The binder covers a mostly helical surface of a STAS domain-containing protein from Planctomycetaceae. Isoleucines, a leucine and a tryptophan give this surface a hydrophobic patch, accompanied by polar amides and the positive charges of arginine and lysine.

Target sequence: MVENLEIFEVEVSAPNLVVVPQGSTLQFLYSNVQTESNKVLRLFDAPEIKNVIIDLSKVDYLDSIIIGSIIRLLQRARQTGGQAVFCNACENMQNILKCIKVGSLWPLFETREEAIAAINAN

The starting design is a helical minibinder of 88 residues: MNREEALKELEEKMRKELDEYYDEVKYNVEDEEDYDEVKNYIWDFFAAVLLSILVRLEDVDSAELWEIFEALWPIFEDLQNEIIEKLR

Predicted structure:
Amino acid sequence: MVENLEIFEVEVSAPNLVVVPQGSTLQFLYSNVQTESNKVLRLFDAPEIKNVIIDLSKVDYLDSIIIGSIIRLLQRARQTGGQAVFCNACENMQNILKCIKVGSLWPLFETREEAIAAINAN
Amino acid sequence: MNREEALKELEEKMRKELDEYYDEVKYNVEDEEDYDEVKNYIWDFFAAVLLSILVRLEDVDSAELWEIFEALWPIFEDLQNEIIEKLR
Repeated sequence: MVENLEIFEVEVSAPNLVVVPQGSTLQFLYSNVQTESNKVLRLFDAPEIKNVIIDLSKVDYLDSIIIGSIIRLLQRARQTGGQAVFCNACENMQNILKCIKVGSLWPLFETREEAIAAINAN
Repeated sequence: MNREEALKELEEKMRKELDEYYDEVKYNVEDEEDYDEVKNYIWDFFAAVLLSILVRLEDVDSAELWEIFEALWPIFEDLQNEIIEKLR
């Protein structure tokens, strides 16, 4: 469904949207973060999509532009009444999320399976 | 100065910056690529502002942090919508 994405990989399994950032802005010379974010955000136009899971398994660092775009996705899910969570953050990413206080706003789970289970329990 | 006053002052500063940006680009926005560039600039600006605020906050509990975030996000959306609507 969502095509031509390089910065984000997206897996749709309604009601859940799993978004997997692939790296930082400088690693993608011909891709634009906000253009890709807009494509992902349009998935919330479908009423069966409610929740977003940000899977950080592919990265140990993200720049502020991509982090800001991820926060756009998290907030969109919340605005539509869904849940938004992180998972699979390595120690460095956990420290980054803590430093910018994002971990106080959205929960972080060790694995994607734990994140999905937490969403399903609500 | 309380957080409500600080956020209002921030919104005024952001609006001033974005209005100046609008004045610089308004005659050069014609096709979808031009609109995309404007949206990219605006959200890059928002991302920088958001993260600078979050990093600088000290001694805030979770409830206060959510209040600040909830106040900022509508400001961001309204400012973007204002600029985009003016360009059309």

All structures and binding effects described here are computed, and none is measured. Each mutant is built on and compared with the baseline, the best design up to that point. Replacements are always in the binder.

## Mutant 1: p.Leu50Gln and p.Phe69Ile

Leu50, in binder helix 2, rests against target Ile71, while Phe69, in helix 3, meets target Ile71, Gln75, Leu105 and Trp106. With both replacements in place, predicted binding falls. No reliable model of the complex emerges. A loss of hydrophobic packing is plausible, but the two effects cannot be separated.

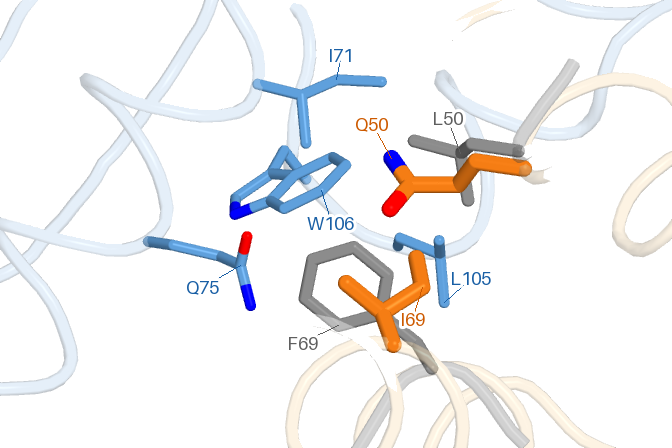
The replacements p.Leu50Gln and p.Phe69Ile, with old side chains in gray, new ones in orange, and target Ile71, Gln75, Leu105 and Trp106 in blue. These views use one predicted model apiece and draw its polar contacts as dashes; the text counts only contacts that most of the models share.

## Mutant 2: p.Trp43Tyr

Trp43, in helix 2, lies against target Gln34 and Arg72. The variant assessed here is p.Trp43Tyr, and its computed binding is weaker than the baseline's. Its placement is uncertain, but in these surroundings the smaller ring may not make up for tryptophan's broad face.

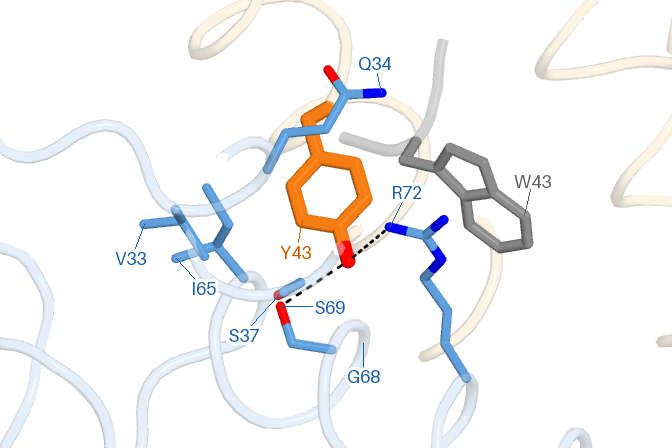
The p.Trp43Tyr site with target Gln34, Gly68, Arg72 and their neighbors.

## Mutant 3: p.Trp73Tyr

Trp73, in helix 3, covers target Ile71, Arg72 and Gln75. The p.Trp73Tyr variant is expected to lose affinity. Its contacts cannot be assigned, though tyrosine may be too small to span the same residues.

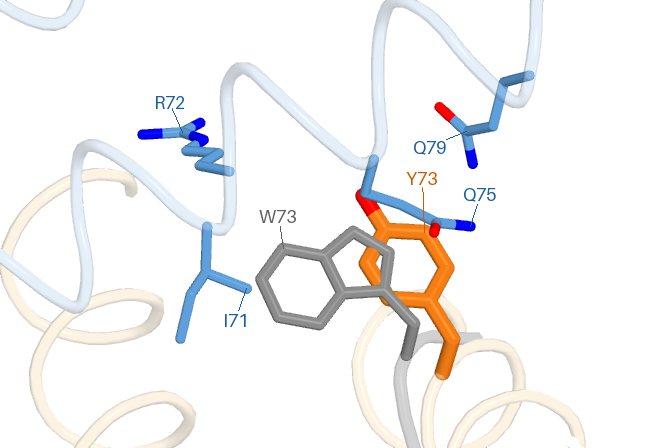
The p.Trp73Tyr site with target Ile71, Arg72, Gln75 and Gln79.

## Mutant 4: p.Leu57Ala

Leu57, in the loop after helix 2, hydrogen-bonds through its backbone to target Lys101. Calculations indicate that p.Leu57Ala disfavors complex formation, and they leave the bound arrangement unresolved. Alanine has the same backbone groups, so the leucine side chain may help position the loop.

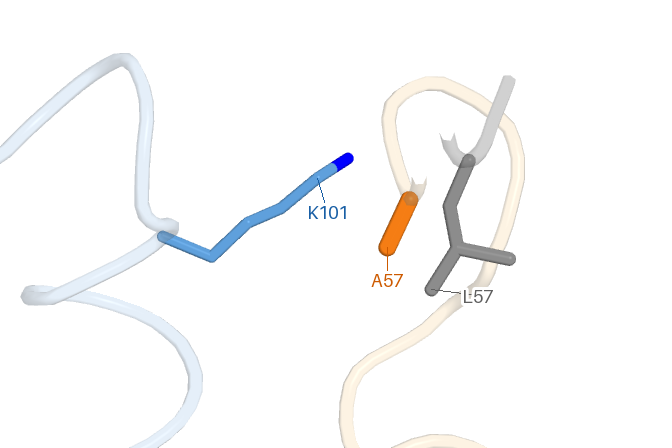
The p.Leu57Ala site beside target Lys101.

## Mutant 5: p.Leu57Phe

The same leucine, with its backbone bond to target Lys101, now becomes aromatic. With p.Leu57Phe in place, predicted binding falls, and there is no dependable structure to inspect. Since both smaller and larger side chains fare worse, the loop probably relies on leucine's shape.

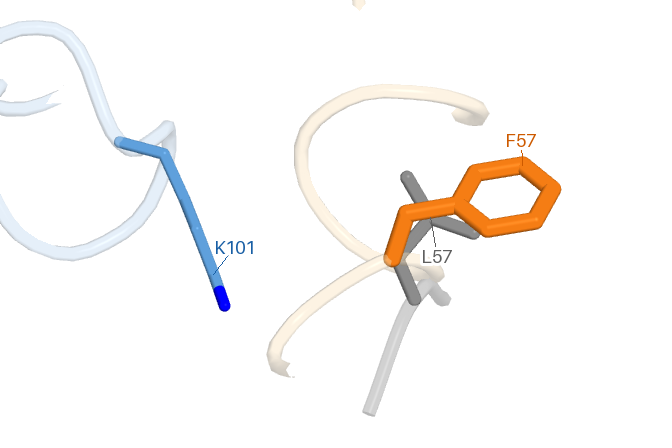
The p.Leu57Phe site beside target Lys101.

## Mutant 6: p.Ser62Thr and p.Trp66Met

In helix 3, Ser62 grazes target Ser104, and Trp66 sits against target Arg78, Leu105 and Trp106. This double mutant's modelled binding is weaker than the baseline's, and its position on the target is unclear. Either losing the large ring or adding a beta-branched residue to a helix could be responsible.

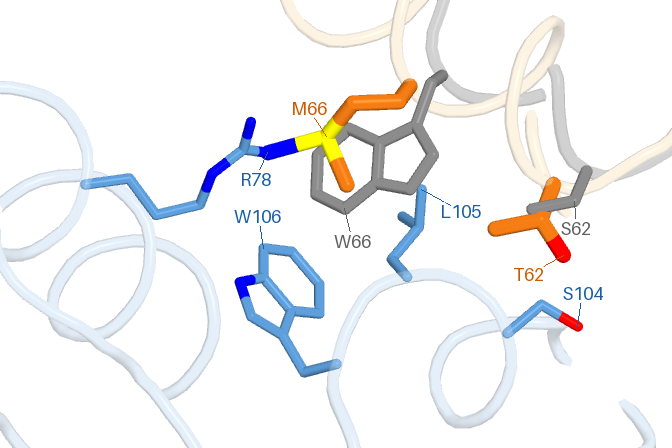
The p.Ser62Thr and p.Trp66Met sites with target Arg78, Ser104, Leu105 and Trp106.

## Mutant 7: p.Asn40Asp

Asn40, in helix 2, touches target Gln34. The p.Asn40Asp variant is predicted to gain greatly in affinity and becomes the baseline.

Asp40 still touches target Gln34, and it adds a hydrogen bond to Asn38 and a salt bridge to Arg72. Aspartate is almost the same size as asparagine, so a negative charge near the arginine is a likely benefit in this design. The rest of the interface also adjusts, which may contribute: binder Leu65 reaches target Ser104, while binder Asp44, Leu50 and Trp73 lose their packing against target Ile65, Ile71 and Arg72, respectively.

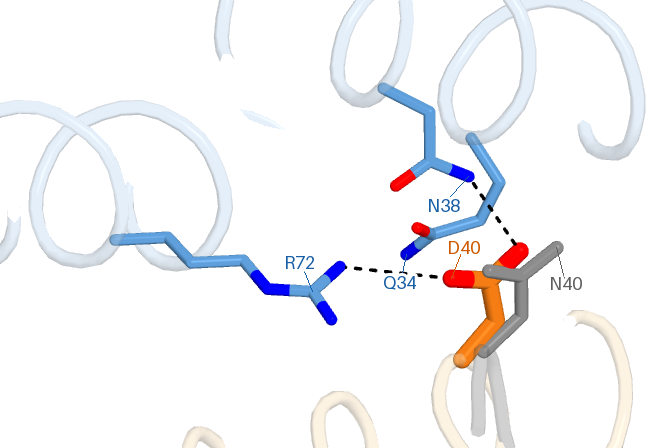
The p.Asn40Asp site with target Gln34, Asn38 and Arg72, the old binder superimposed on the new pose.

## Mutant 8: p.Trp43Tyr and p.Arg56Glu

Trp43 now lies over target Gly68 and Arg72, while Arg56, at the end of helix 2, only brushes target Lys101. Calculations indicate that the pair of replacements strongly disfavors complex formation. No trustworthy contacts are available, and the cost could come from the smaller ring, the charge reversal or both.

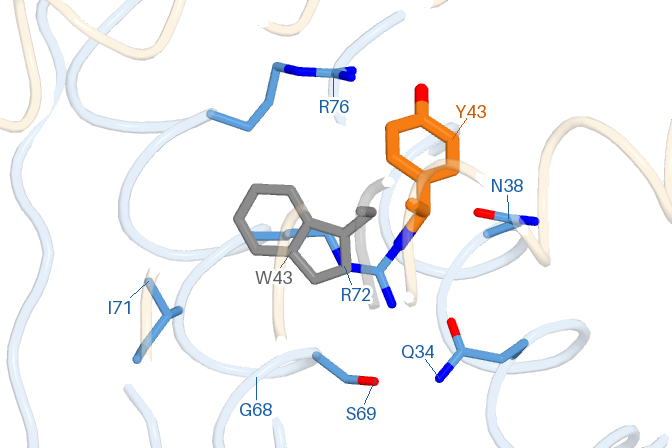
The p.Trp43Tyr site with target Gly68, Ile71, Arg72 and their neighbors.

## Mutant 9: p.Arg56Tyr

Here Arg56, with its marginal contact to target Lys101, is replaced alone. With p.Arg56Tyr in place, predicted binding falls sharply, and the binder cannot be placed reliably. The arginine's slight contact does not explain so large a loss.

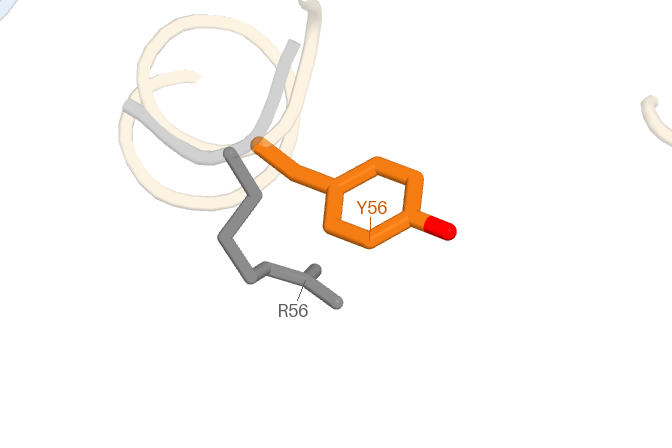
The p.Arg56Tyr site, with no target residue close enough to be drawn.

## Mutant 10: p.Leu65Phe

Leu65, in helix 3, nestles against target Lys101, Ser104 and Leu105. For p.Leu65Phe, computed binding is far weaker than the baseline's. The new contacts are uncertain, but a rigid, bulkier ring may crowd a space that suits leucine.

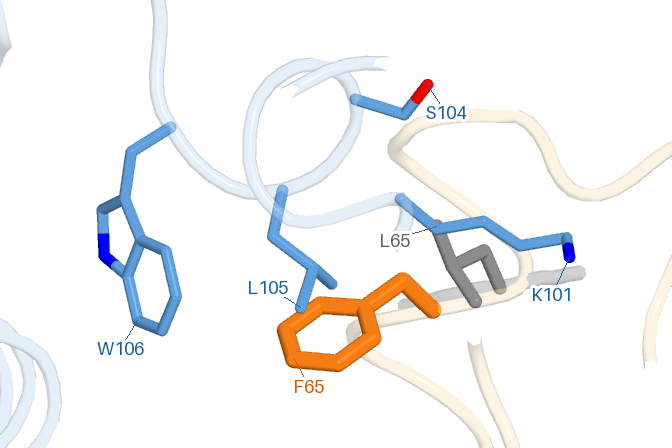
The p.Leu65Phe variant laid onto the baseline pose, with target Lys101, Ser104, Leu105 and Trp106.

## Mutant 11: p.Leu50Glu and p.Trp66Tyr

Leu50 now only skims target Ile71, whereas Trp66 still presses on target Arg78, Leu105 and Trp106. The double mutant is expected to lose much of its affinity, and it yields no convincing complex. A charge near a hydrophobic surface and a smaller aromatic ring are both possible causes.

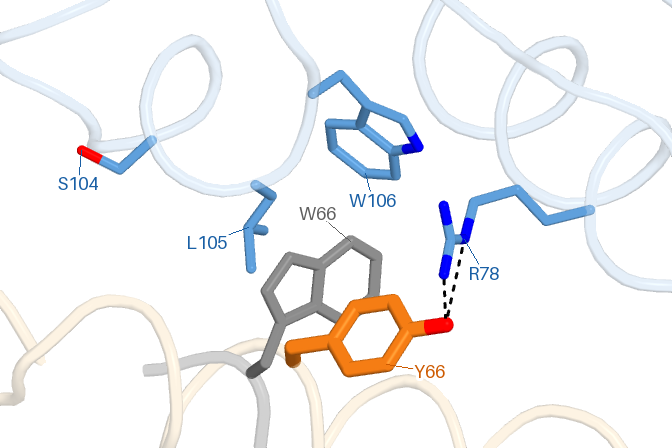
The p.Trp66Tyr site with target Arg78, Ser104, Leu105 and Trp106.

## Mutant 12: p.Arg56Trp

Arg56, at the fringe of target Lys101, gives way to the largest aromatic residue. Calculations indicate that p.Arg56Trp strongly disfavors complex formation, with no well-defined bound structure. Contacts again offer no explanation, although arginine might support the binder's own fold or charge balance.

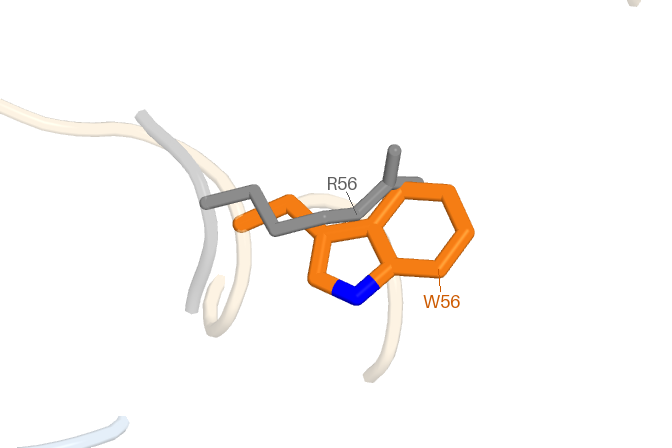
The p.Arg56Trp site, with no target residue near enough to show.

## Mutant 13: p.Trp66Phe and p.Glu77Arg

Trp66 contacts target Arg78, Leu105 and Trp106, and Glu77, farther along helix 3, lightly touches target Gln79. With both replacements in place, predicted binding drops steeply. The resulting geometry is uncertain. Phenylalanine may cover too little surface, or the added positive charge may suit this arginine-rich face poorly.

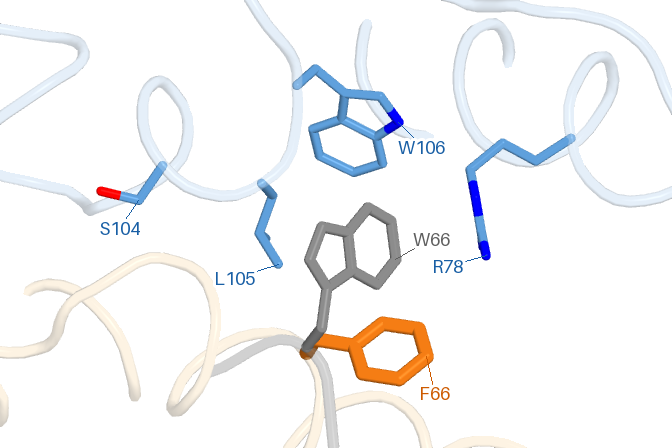
The p.Trp66Phe site laid onto the baseline pose, with target Arg78, Ser104, Leu105 and Trp106.

## Mutant 14: p.Arg56Met and p.Glu70Lys

Arg56 scarcely reaches target Lys101, but Glu70, in helix 3, forms a salt bridge with target Arg78. This variant's modelled binding is far weaker than the baseline's, and its contacts are unresolved. Lysine would probably repel Arg78, yet it cannot take sole blame, because other replacements of binder Arg56 are costly alone.

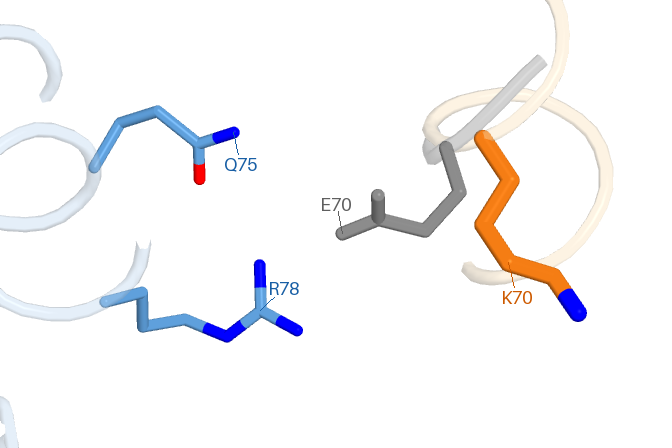
The p.Glu70Lys site laid onto the baseline pose, with target Gln75 and Arg78.

## Mutant 15: p.Trp66Met

Trp66, the partner of target Arg78, Leu105 and Trp106, now changes alone. The p.Trp66Met variant is predicted to suffer a large loss of affinity. Met66 keeps contact with target Arg78 and Leu105 but misses Trp106, and binder Leu57 no longer packs against target Lys101. A slender hydrophobic chain apparently cannot stand in for the broad indole ring.

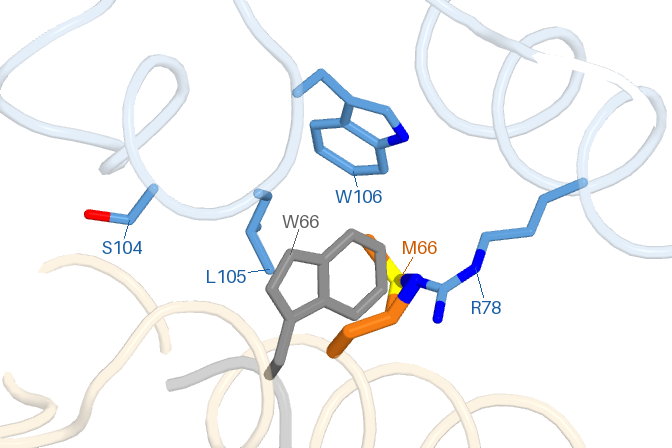
The p.Trp66Met site with target Arg78, Ser104, Leu105 and Trp106.

## Mutant 16: p.Glu70Asp

Glu70, which pairs with target Arg78, is shortened by one methylene group. Calculations indicate that p.Glu70Asp favors complex formation, and it joins p.Asn40Asp in the baseline.

Asp70 preserves the salt bridge. Binder Trp73 regains a contact with target Ile71 seen in the starting design, while binder Leu57 loses its packing against target Lys101. The shorter acid may hold the charge pair with less flexibility or let helix 3 settle more favorably.

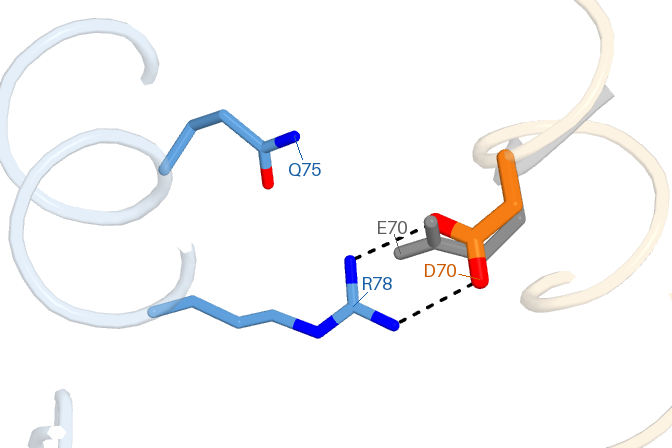
The p.Glu70Asp site with target Gln75 and Arg78.

## Mutant 17: p.Trp43Tyr and p.Phe76Tyr

Trp43 rests on target Gly68 and Arg72, and Phe76, in helix 3, has no consistent target contact. With both replacements in place, predicted binding rises, and both enter the baseline.

Tyr43 retains the packing and adds hydrogen bonds to the backbone of target Gly68 and Arg72, while Tyr76 just reaches Arg72. Binder Leu51 picks up target Ile71 and Ile100, and the salt bridge from Asp40 to target Arg72, which varies between models, reappears. The new hydrogen bonds are a plausible benefit, but p.Trp43Tyr also occurs in mutants 2 and 8, which fare worse. Its effect may depend on the surrounding sequence, and neither tyrosine can be credited alone.

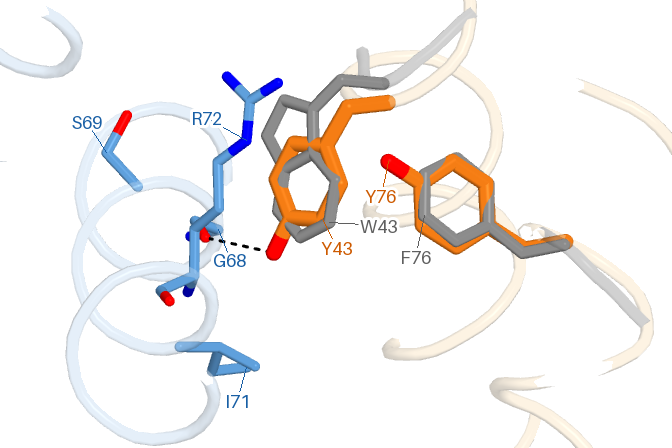
The p.Trp43Tyr and p.Phe76Tyr sites with target Gly68, Ser69, Ile71 and Arg72.

## Mutant 18: p.Asp40Asn

Asp40 touches target Gln34, hydrogen-bonds to Asn38 and forms a salt bridge with Arg72. For the reversion p.Asp40Asn, computed binding is on par with that of the baseline, which keeps Asp40.

Asn40 still meets target Gln34 and hydrogen-bonds to Arg72, but lacks the salt bridge and the bond to Asn38. The contrast with mutant 7 suggests that the charge matters less once the replacements at binder positions 43, 70 and 76 are present.

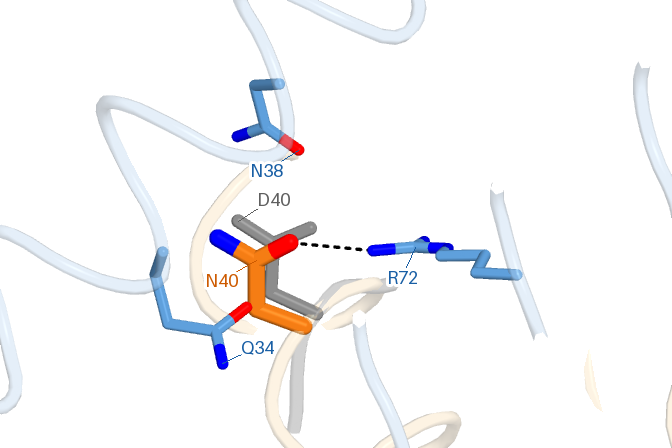
The p.Asp40Asn site with target Gln34, Asn38 and Arg72.

## What the target wants from a binder

The best design overall is mutant 17, carrying p.Asn40Asp, p.Trp43Tyr, p.Glu70Asp and p.Phe76Tyr. Its predicted binding is far stronger than that of the starting design, and its interface is modelled with confidence.

Final sequence: MNREEALKELEEKMRKELDEYYDEVKYNVEDEEDYDEVKDYIYDFFAAVLLSILVRLEDVDSAELWEIFDALWPIYEDLQNEIIEKLR

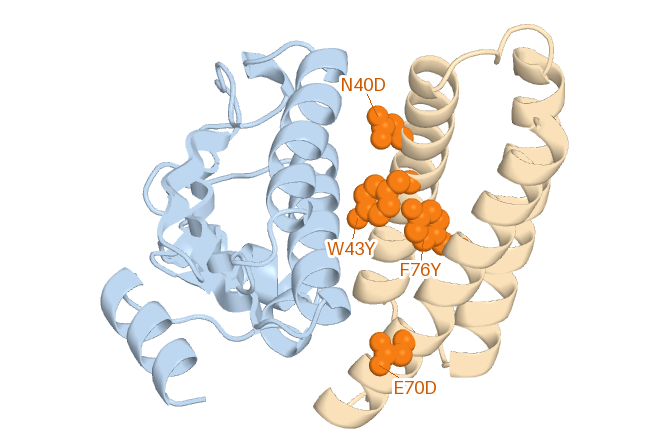
The whole final complex, with the target in pale blue, the binder in pale orange and the side chains that differ from the start as orange spheres.

The predictions favor a closely fitted hydrophobic center. Binder Trp66 covers target Arg78, Leu105 and Trp106, and binder Trp73 covers target Ile71 and Gln75; both positions prefer tryptophan to the alternatives tried. Binder Leu51 and Phe69 complete this patch, although neither is tested alone. Around target Lys101, the models favor leucine at binder positions 57 and 65, with backbone hydrogen bonds from positions 54, 55 and 57.

At the edges, they favor short acids facing the target's arginines: Asp70 opposite Arg78, and Asp40 opposite Arg72, though asparagine serves about as well at position 40 in the final design. Binder Asp36 also pairs with target Arg42. Tyr43, bonded to the target backbone, is favored in the company of Asp40, Asp70 and Tyr76.

The predictions argue against shrinking the binder's tryptophans in helix 3, resizing Leu57, enlarging Leu65 or replacing Arg56, despite that residue's slight contact. Polar residues at binder position 50 and positive charges at 70 or 77 also appear unfavorable, but that evidence comes only from double mutants.